Designing a nanobody against Pal

A binder at this site must cover a hydrophobic patch of β-sheet while accommodating the charged and polar groups in and around it. Burying nonpolar side chains is generally favorable, but taking water away from a carboxylate is costly unless a polar partner replaces it. The target is Pal, the peptidoglycan-associated lipoprotein of bacteria. All structures here are computed, and the effects of mutations come from scoring the modelled interfaces, not from experiments.

The Pal sequence: MSSKDITGSQIASEEKSVDLEKMARAQSPVNDIHFDFDSSSIRPDARETLRENADYFMNNRISSIIIEGHCDEKGTNEYNMALGERRAQETKKYLVNLGVKESLMQTVSFGEENPLDPASNEDAWAKNRRAHFAVNP

The starting nanobody: QVQLAETGGGLVQPGGARTLSCAASESLRGIYRMGWYRQAPGKPRELVAEIIANLVLGYGDSLKGRFTISRDNAANTVNLQMNNLAPEDTALYYCNAVLRRRGLEYDYWGQGTQVTVSS

A model of the two together, with the target as the first chain:
């Protein structure tokens, strides 16, 4: 697939074509889900989002999906690596139950090391408690 | 901003082995993706291997089986083990790091290290 040929390159179009390939690699076609503090349970709002994501995955040609587990900064790095992995695994399990092929999905944990918002406040922490989807078409 | 320093290049006899190492100026824990690329004279830069955390994403199509990428968090390096080297593996090998900030990805590159397989 053409995206695989791009992993070693870069560029975007409008703004410009300079970073089009980077933007394509960074932009996920589906939405993150979020978790409560110290929890890997799929929230009610996340269930709706996962249903929409699953529909996308099953209605499009997808080569692979990496489910990234992320945490806020509270707790140790070691604890959050494990929590991130649980979040990613629970997310994968839920998607399998919705009909997404298990073989399309791999999990990885970033623990607290890759925050969406690095600020030290509850608004930022809520954003960081998430599962993110890196989709390779 | 991250700076990358490749080491381990040099002259190698055919059939030989070599390990390239890429040291990062920031903790690997804060780097989204690391990779190795290579460029031979007159050819485009091509993917050798990529890794996210400890998950190997893949290898260049013609390289699978001979090369192994790994991450050493204690040494803060990403390493490329190359076995059974041949003249066609002669190239400038680059380390790449991708940082993700506020939903955007930024690529950083090392200066490269030359691997030359004698013919």
């Amino acid at each position: 697939m053409s995206s695989k040929d791009i992993t070693g390159s870069q560029i975007a179009s409008e703004e410009k074509s300079v970073d089009l390939e980077k933007m394509a690699r960074a932009q996920s076609p589906v939405n993150d889900i979020h978790f409560d503090f110290d929890s890997s349970s799929i929230r009610p709002d996340a269930r709706e989002t996962l249903r929409e994501n699953a529909d996308y995955f099953m209605n499009n040609r997808i080569s692979s999906i990496i489910i990234e587990g992320h945490c806020d900064e509270k707790g140790t790095n070691e604890y959050n690596m494990a929590l991130g992995e649980r979040r990613a695994q629970e997310t994968k399990k839920y998607l399998v139950n919705l009909g997404v092929k298990e073989s399309l999905m791999q999990t990885v944990s970033f623990g607290e090391e890759n925050p969406l918002d690095p600020a030290s406040n509850e608004d930022a922490w809520a954003k960081n408690r998430r599962a993110h989807f890196a989709v390779n078409p | 901003q991250v700076q990358l320093a490749e080491t381990g290049g040099g002259l190698v006899q055919p059939g030989g082995a070599r390990t390239l190492s890429c040291a990062a100026s920031e903790s690997l824990r804060g780097i989204y993706r690391m990779g190795w690329y290579r460029q031979a004279p007159g050819k485009p830069r091509e993917l050798v291997a990529e890794i996210i955390a400890n998950l190997v994403l893949g290898y260049g199509d013609s390289l699978k089986g001979r090369f192994t990428i790994s991450r050493d968090n204690a040494a803060n390096t990403v390493n490329l083990q190359m076995n059974n080297l041949a003249p066609e593996d002669t190239a400038l090998y680059y380390c790449n790091a991708v940082l993700r900030r506020r939903g955007l990805e930024y690529d950083y590159w090392g200066q490269g290290t030359q691997v030359t397989v004698s013919s």

Numbering runs sequentially along each chain and follows no antibody scheme. Target residues are labelled as Pal's, and all others belong to the nanobody, whose binding loops are CDR1, CDR2 and CDR3.

At the start, Tyr32 in CDR1 hydrogen-bonds to Pal Glu68 and lies against Pal Phe110, while Arg29 rests on Pal Glu113. In CDR2, Ile52, Leu55 and Leu57 cover Pal Ile66, Gln106, Val108 and Phe110. CDR3 supplies salt bridges, from Arg100 to Pal Glu68 and from Glu105 and Asp107 to Pal Arg25. Each mutant is built on the current lead, initially this design, and compared with it.

The first mutant combines R29F, I31M, Y32E and R33K in CDR1 and is far inferior by the score. It cannot be placed reliably on Pal, so its contacts are unknown. Y32E trades a ring that hydrogen-bonds to Pal Glu68 for a like charge, a plausible cause, although the other mutations may contribute.

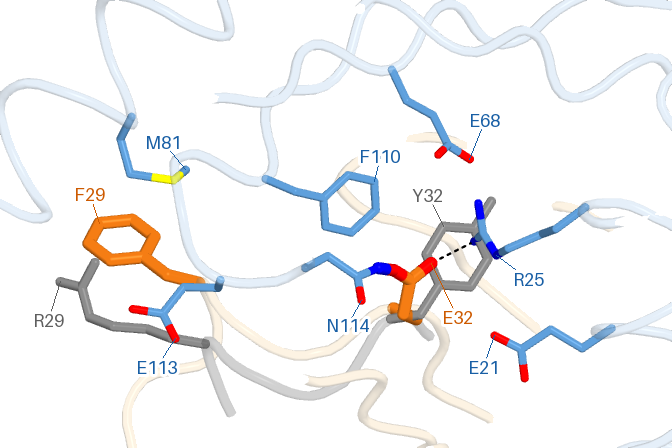
Y32E and R29F near Pal Glu68, Phe110 and Glu113, with old side chains gray, new ones orange and target residues blue. Dashes in these pictures mark polar contacts in a single prediction; the description keeps to bonds found in a majority of the models.

With R29E alone, predicted binding is reduced. Glu29 lies against Pal Glu113 as the arginine did, but two negative charges are now neighbors, and the nanobody shifts. Repulsion from this acidic loop is the likely reason.

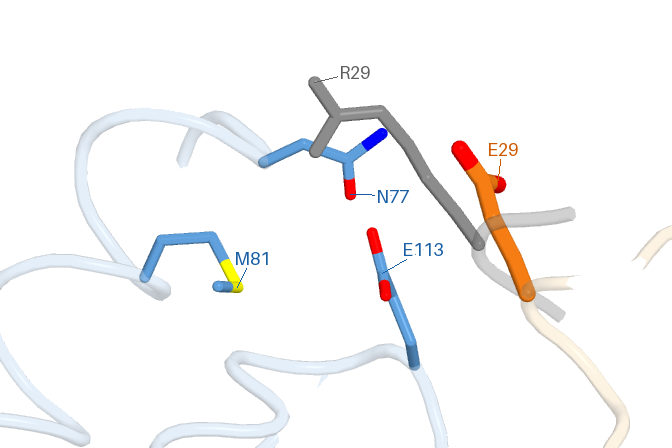
R29E with Pal Asn77, Met81 and Glu113.

The mutant carrying G30R, I31L, R33K and A53V is superior by the score and becomes the current lead. In CDR2, Ala53 only grazed the sheet, whereas Val53 sits against Pal Val108 and Phe110. Arg33 was close to the like-charged Pal Arg25, while Lys33 has no lasting contact in the shifted pose. Arg30 and Leu31 only brush the loop around Pal Asn114. Fuller hydrophobic packing and less repulsion could both help, but their contributions cannot be separated.

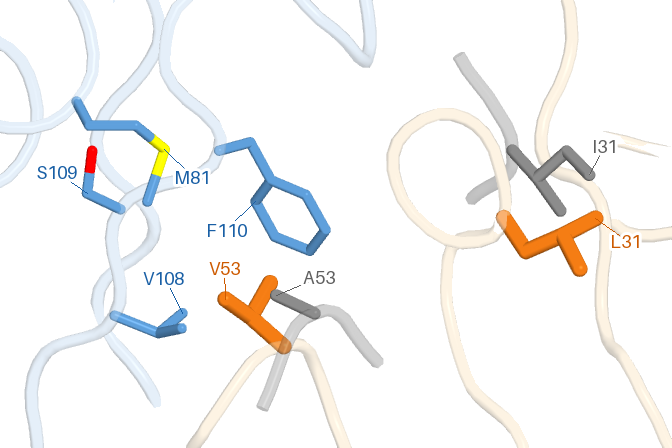
A53V and I31L with Pal Val108, Ser109 and Phe110.

Combining L31P, L55I, L104I and D107L greatly reduces predicted binding. Ile55 keeps the leucine's partners, Pal Ile66 and Gln106, and in CDR3 Leu107 reaches Pal Glu21 while Ile104 skims Pal Met23 and Arg25. However, Pro31 loses its position's light contact, Arg29 leaves Pal Glu113 and Ile52 leaves Pal Val108. Proline may distort CDR1, and the contacts gained elsewhere apparently do not compensate.

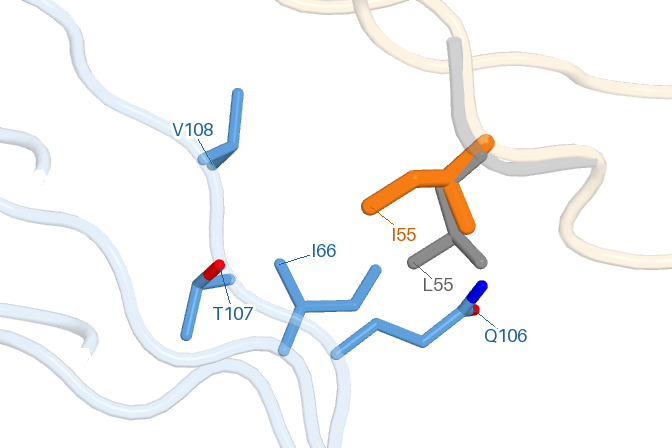
L55I near Pal Ile66 and Gln106, with the earlier binder overlaid on the new pose.

I52M, in CDR2, improves predicted binding and is carried forward. The isoleucine touched Pal Val108 and Phe110; as the pose adjusts, methionine keeps Pal Phe110 and reaches Pal Ile66 instead. Its longer, unbranched side chain probably spans this hydrophobic surface more comfortably.

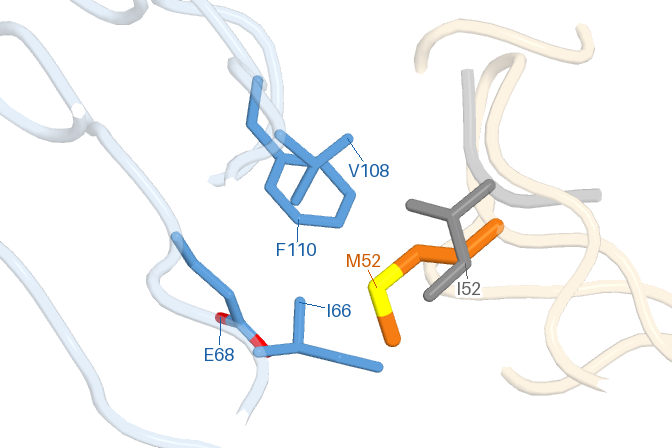
I52M among Pal Ile66, Glu68, Val108 and Phe110.

Y106F, in CDR3, leaves predicted binding essentially unchanged and is not kept. The tyrosine had no stable partner, whereas phenylalanine meets Pal Met23 on a helix. Arg30 also gains a backbone hydrogen bond to Pal Asn114, and Arg102 a salt bridge to Pal Asp117. Added contacts do not necessarily raise the score.

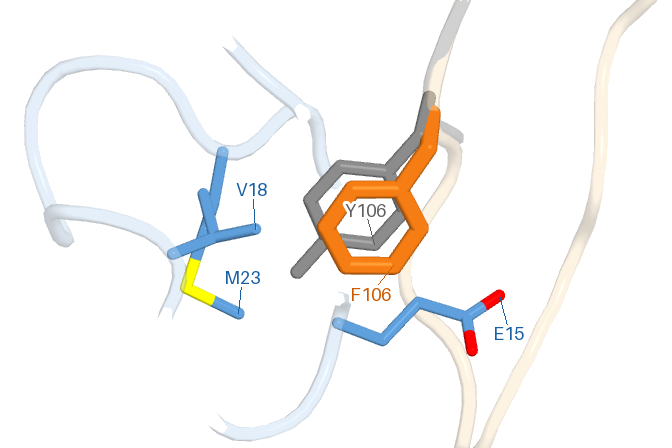
Y106F near Pal Val18 and Met23, with the earlier binder overlaid on the new pose.

The L104E mutant is about level by the score, so the current lead stands. Neither leucine nor glutamate at this CDR3 position holds on to Pal, which may explain why the new charge matters so little. The pose moves, and the backbone hydrogen bond between Arg30 and Pal Asn114 appears again.

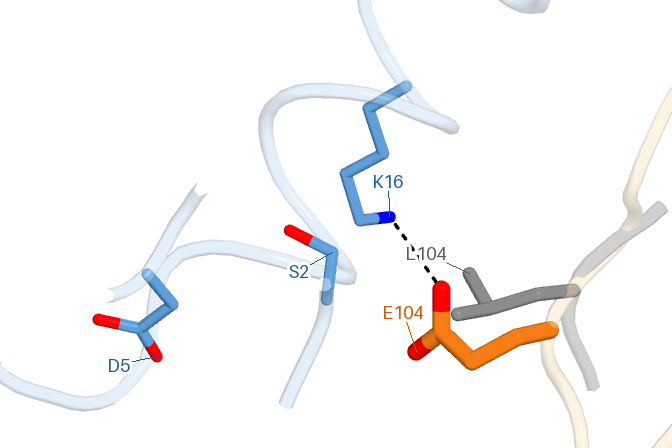
L104E with Pal Ser2, Asp5 and Lys16.

Together, V53I, L55I, L104D and E105I give a mutant that is far inferior by the score. Ile53 retains the valine's partners, Asp104 finds none, and position 105 moves from Pal Ala26 to Pal Lys22 and Arg25. Positions 55 and 57 both lose Pal Ile66, and Arg100 approaches the positive Pal Arg130. Lost packing and new repulsion are both reasonable suspects.

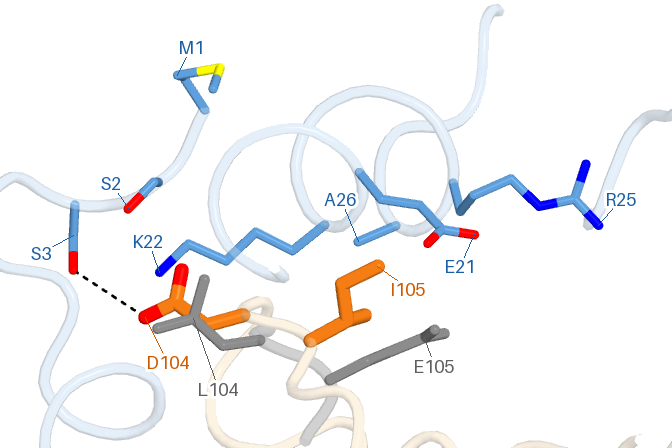
E105I and L104D with Pal Lys22, Arg25 and Ala26.

Pairing Y32F with L55I sharply reduces predicted binding. Phe32 still meets Pal Phe110 but lacks the hydroxyl to bond with Pal Glu68. Ile55 exchanges Pal Ile66 for Pal Val108, and Arg100 again nears Pal Arg130. Both mutations look conservative, yet each removes a specific interaction, and either could be responsible.

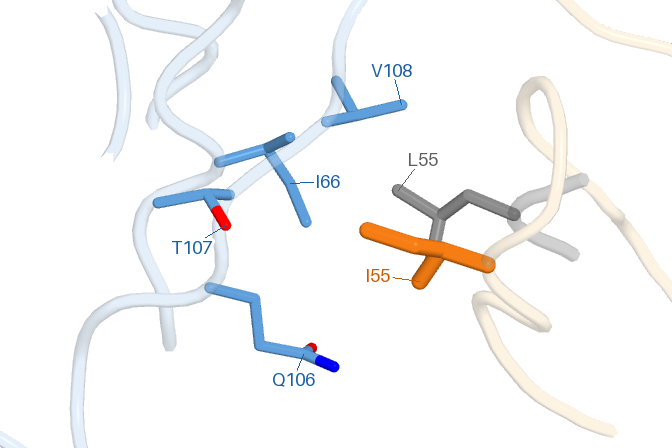
L55I with Pal Ile66, Gln106 and Val108.

The mutant with L31I and L57V is far inferior by the score. Leu31 lightly touched Pal Phe110 and Asn114, and Leu57 rested on Pal Ile66, but no dependable pose emerges for their replacements. A shorter side chain at 57 might fall short of the sheet, though the model cannot confirm this.

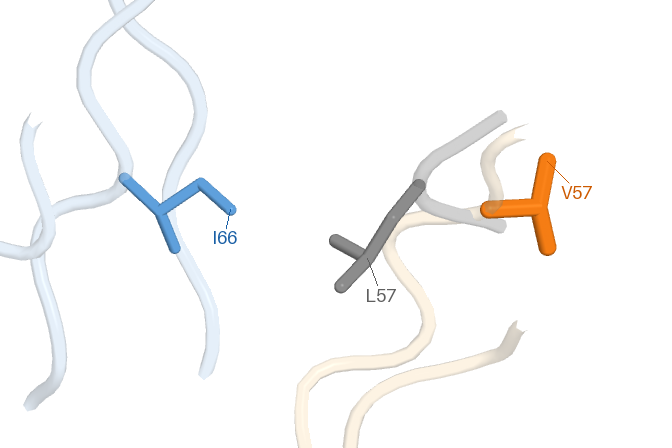
L57V beside Pal Ile66, with the mutant overlaid on the earlier design's pose.

For V53Y, predicted binding is greatly reduced. The tyrosine gives up Pal Val108 and Phe110 and lies instead against Pal Met81 on a nearby helix. The ring is probably too large for the space that valine fills.

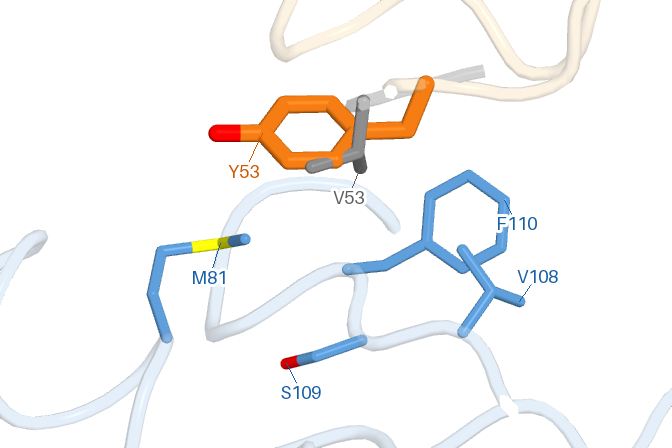
V53Y with Pal Met81, Val108 and Phe110.

M52V is inferior by the score. Valine touches Pal Val108 and Phe110, as the original isoleucine did, and loses Pal Ile66. Although Arg30 gains its backbone bond to Pal Asn114, the comparison supports the idea that methionine's reach suits position 52 better than a short, branched side chain.

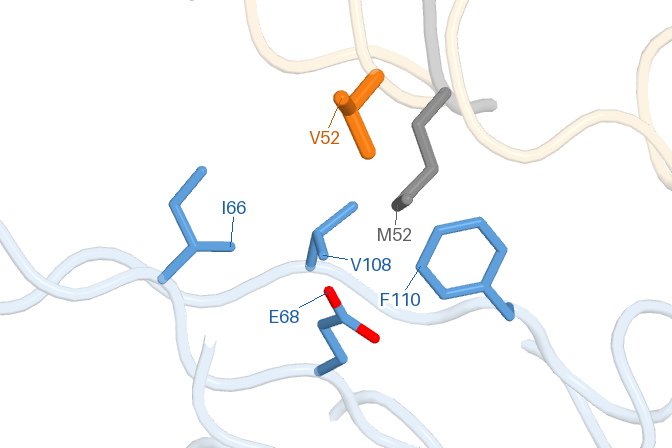
M52V among Pal Ile66, Val108 and Phe110.

Combining L28V with L104E improves predicted binding, and both enter the current lead. Position 28, in CDR1, has no persistent contact before or after, while Glu104 now lies against Pal Met23. In the shifted pose, Arg30 gains the backbone bond to Pal Asn114 and Arg100 loses its salt bridge to Pal Glu68. Since L104E alone was neutral, Val28 seems to matter, by itself or with Glu104. It may shape the loop, but the contacts do not explain the gain.

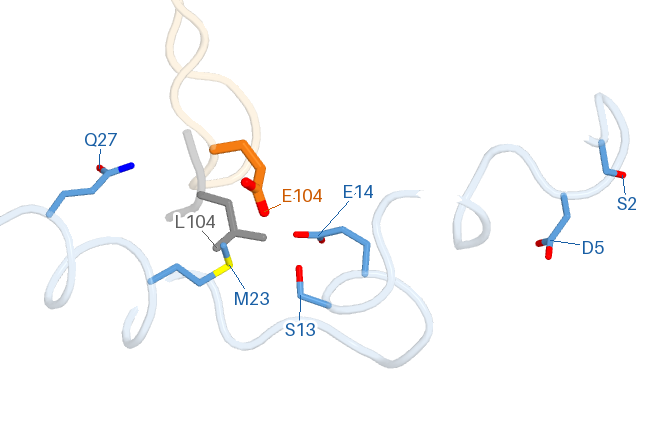
L104E with Pal Met23 and Gln27.

The mutant bearing Y32D, N54F, L55F and G103P is far inferior by the score, and its placement on Pal is unresolved. Asp32 would bring a negative charge toward Pal Glu68, and the phenylalanines might crowd the strand around Pal Val108. Proline could also disrupt the backbone hydrogen bond between Gly103 and Pal Gln27. Any of these could contribute.

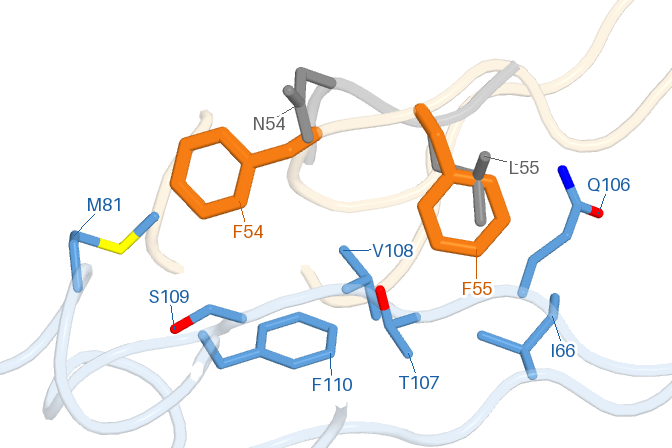
L55F and N54F near Pal Ile66, Gln106 and Val108, with the mutant overlaid on the earlier design's pose.

With R30K, V53F, L55T and G103Y, predicted binding is greatly reduced. Tyr103 keeps the backbone bond to Pal Gln27, packs widely and adds hydrogen bonds to Pal Asp32 and Arg130. Meanwhile Lys30 lets go of Pal Glu113 and Asn114, Arg29 leaves Pal Glu113, Phe53 loses Pal Val108, and Thr55 loses Pal Ile66 and Gln106. An extensive new CDR3 contact apparently cannot repay the losses in the other loops.

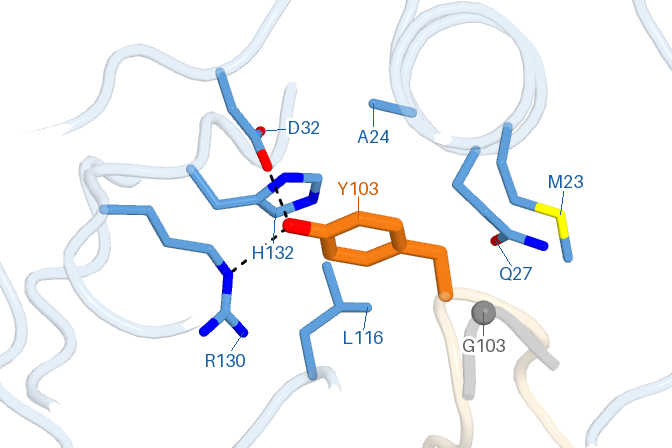
G103Y with Pal Gln27, Asp32, Arg130 and His132.

R29E together with G103D is inferior by the score. Arg29 forms a salt bridge with Pal Glu113 in the current lead, and glutamate replaces it with a like-charge contact. Asp103 loses the backbone bond to Pal Gln27 and only grazes Pal Leu116, while Arg100 regains Pal Glu68 but nears Pal Arg130. The result agrees with R29E alone and leaves the share of G103D uncertain.

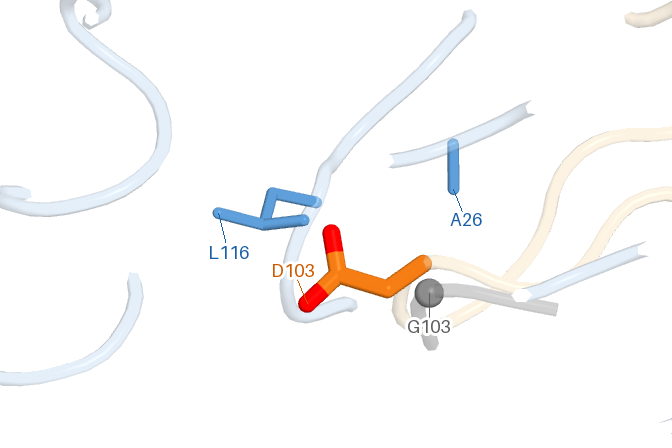
G103D near Pal Ala26 and Leu116, with the earlier binder overlaid on the new pose.

The combination of R30S, L31I, M52A and E104L strongly reduces predicted binding. Ser30 loses the backbone bond to Pal Asn114, Ala52 no longer reaches Pal Ile66, and Leu104 leaves Pal Met23. All the new residues, including Ile31, make only glancing contact, so a general loss of packing is the likely cause.

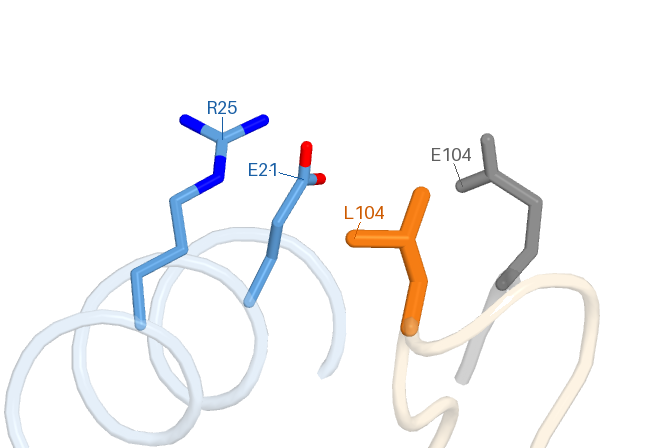
E104L near Pal Glu21 and Arg25, with the earlier binder overlaid on the new pose.

The V53L mutant is far inferior by the score. Leucine still contacts Pal Val108 and Phe110, but the nanobody shifts and Arg29 comes away from Pal Glu113. An extra carbon and different branching seem enough to disturb the fit beyond this position.

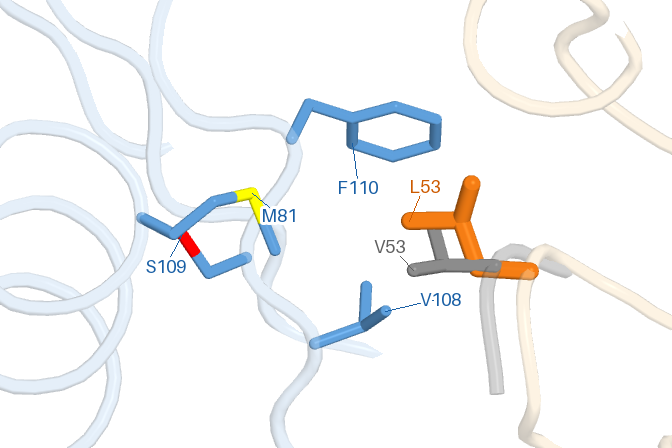
V53L with Pal Met81, Val108 and Phe110.

The best design overall carries L28V, G30R, I31L, R33K, I52M, A53V and L104E. It is far superior to the starting nanobody by the score, and its interface is predicted with confidence.

Its sequence: QVQLAETGGGLVQPGGARTLSCAASESVRRLYKMGWYRQAPGKPRELVAEIMVNLVLGYGDSLKGRFTISRDNAANTVNLQMNNLAPEDTALYYCNAVLRRRGEEYDYWGQGTQVTVSS

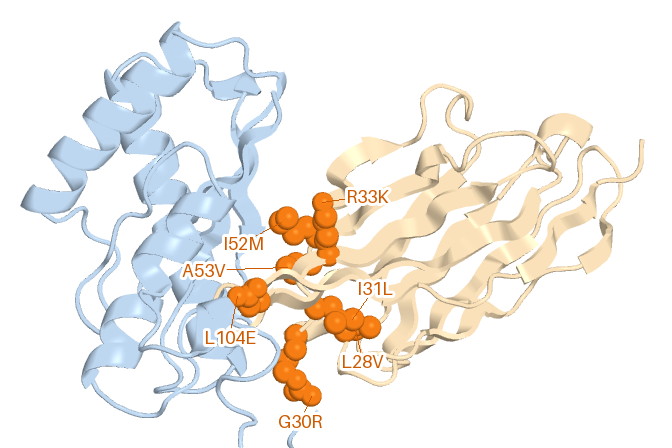
The final complex, with Pal pale blue, the nanobody pale orange and the side chains that differ from the start as orange spheres.

The predictions favor a closely fitted hydrophobic CDR2 over Pal Ile66, Val108 and Phe110. Position 52 does best with the long, flexible methionine, and position 53 with the compact valine, both supported by single mutations. Leucines at 55 and 57 complete the patch, and Tyr32 offers a ring for Pal Phe110 and a hydroxyl for Pal Glu68, although these positions were changed only in combinations.

At the rim, the models favor arginine at 29 beside Pal Glu113 and, less certainly, arginine at 30 along the same loop. CDR3 adds a salt bridge from Arg102 to Pal Asp117 and a backbone bond from Gly103 to Pal Gln27, and it tolerates some variation at 104 and 106. The predictions argue against acidic residues at 29 and probably 32, shorter side chains at 52, bulkier ones at 53, and new peripheral contacts that come at the expense of packing on the sheet.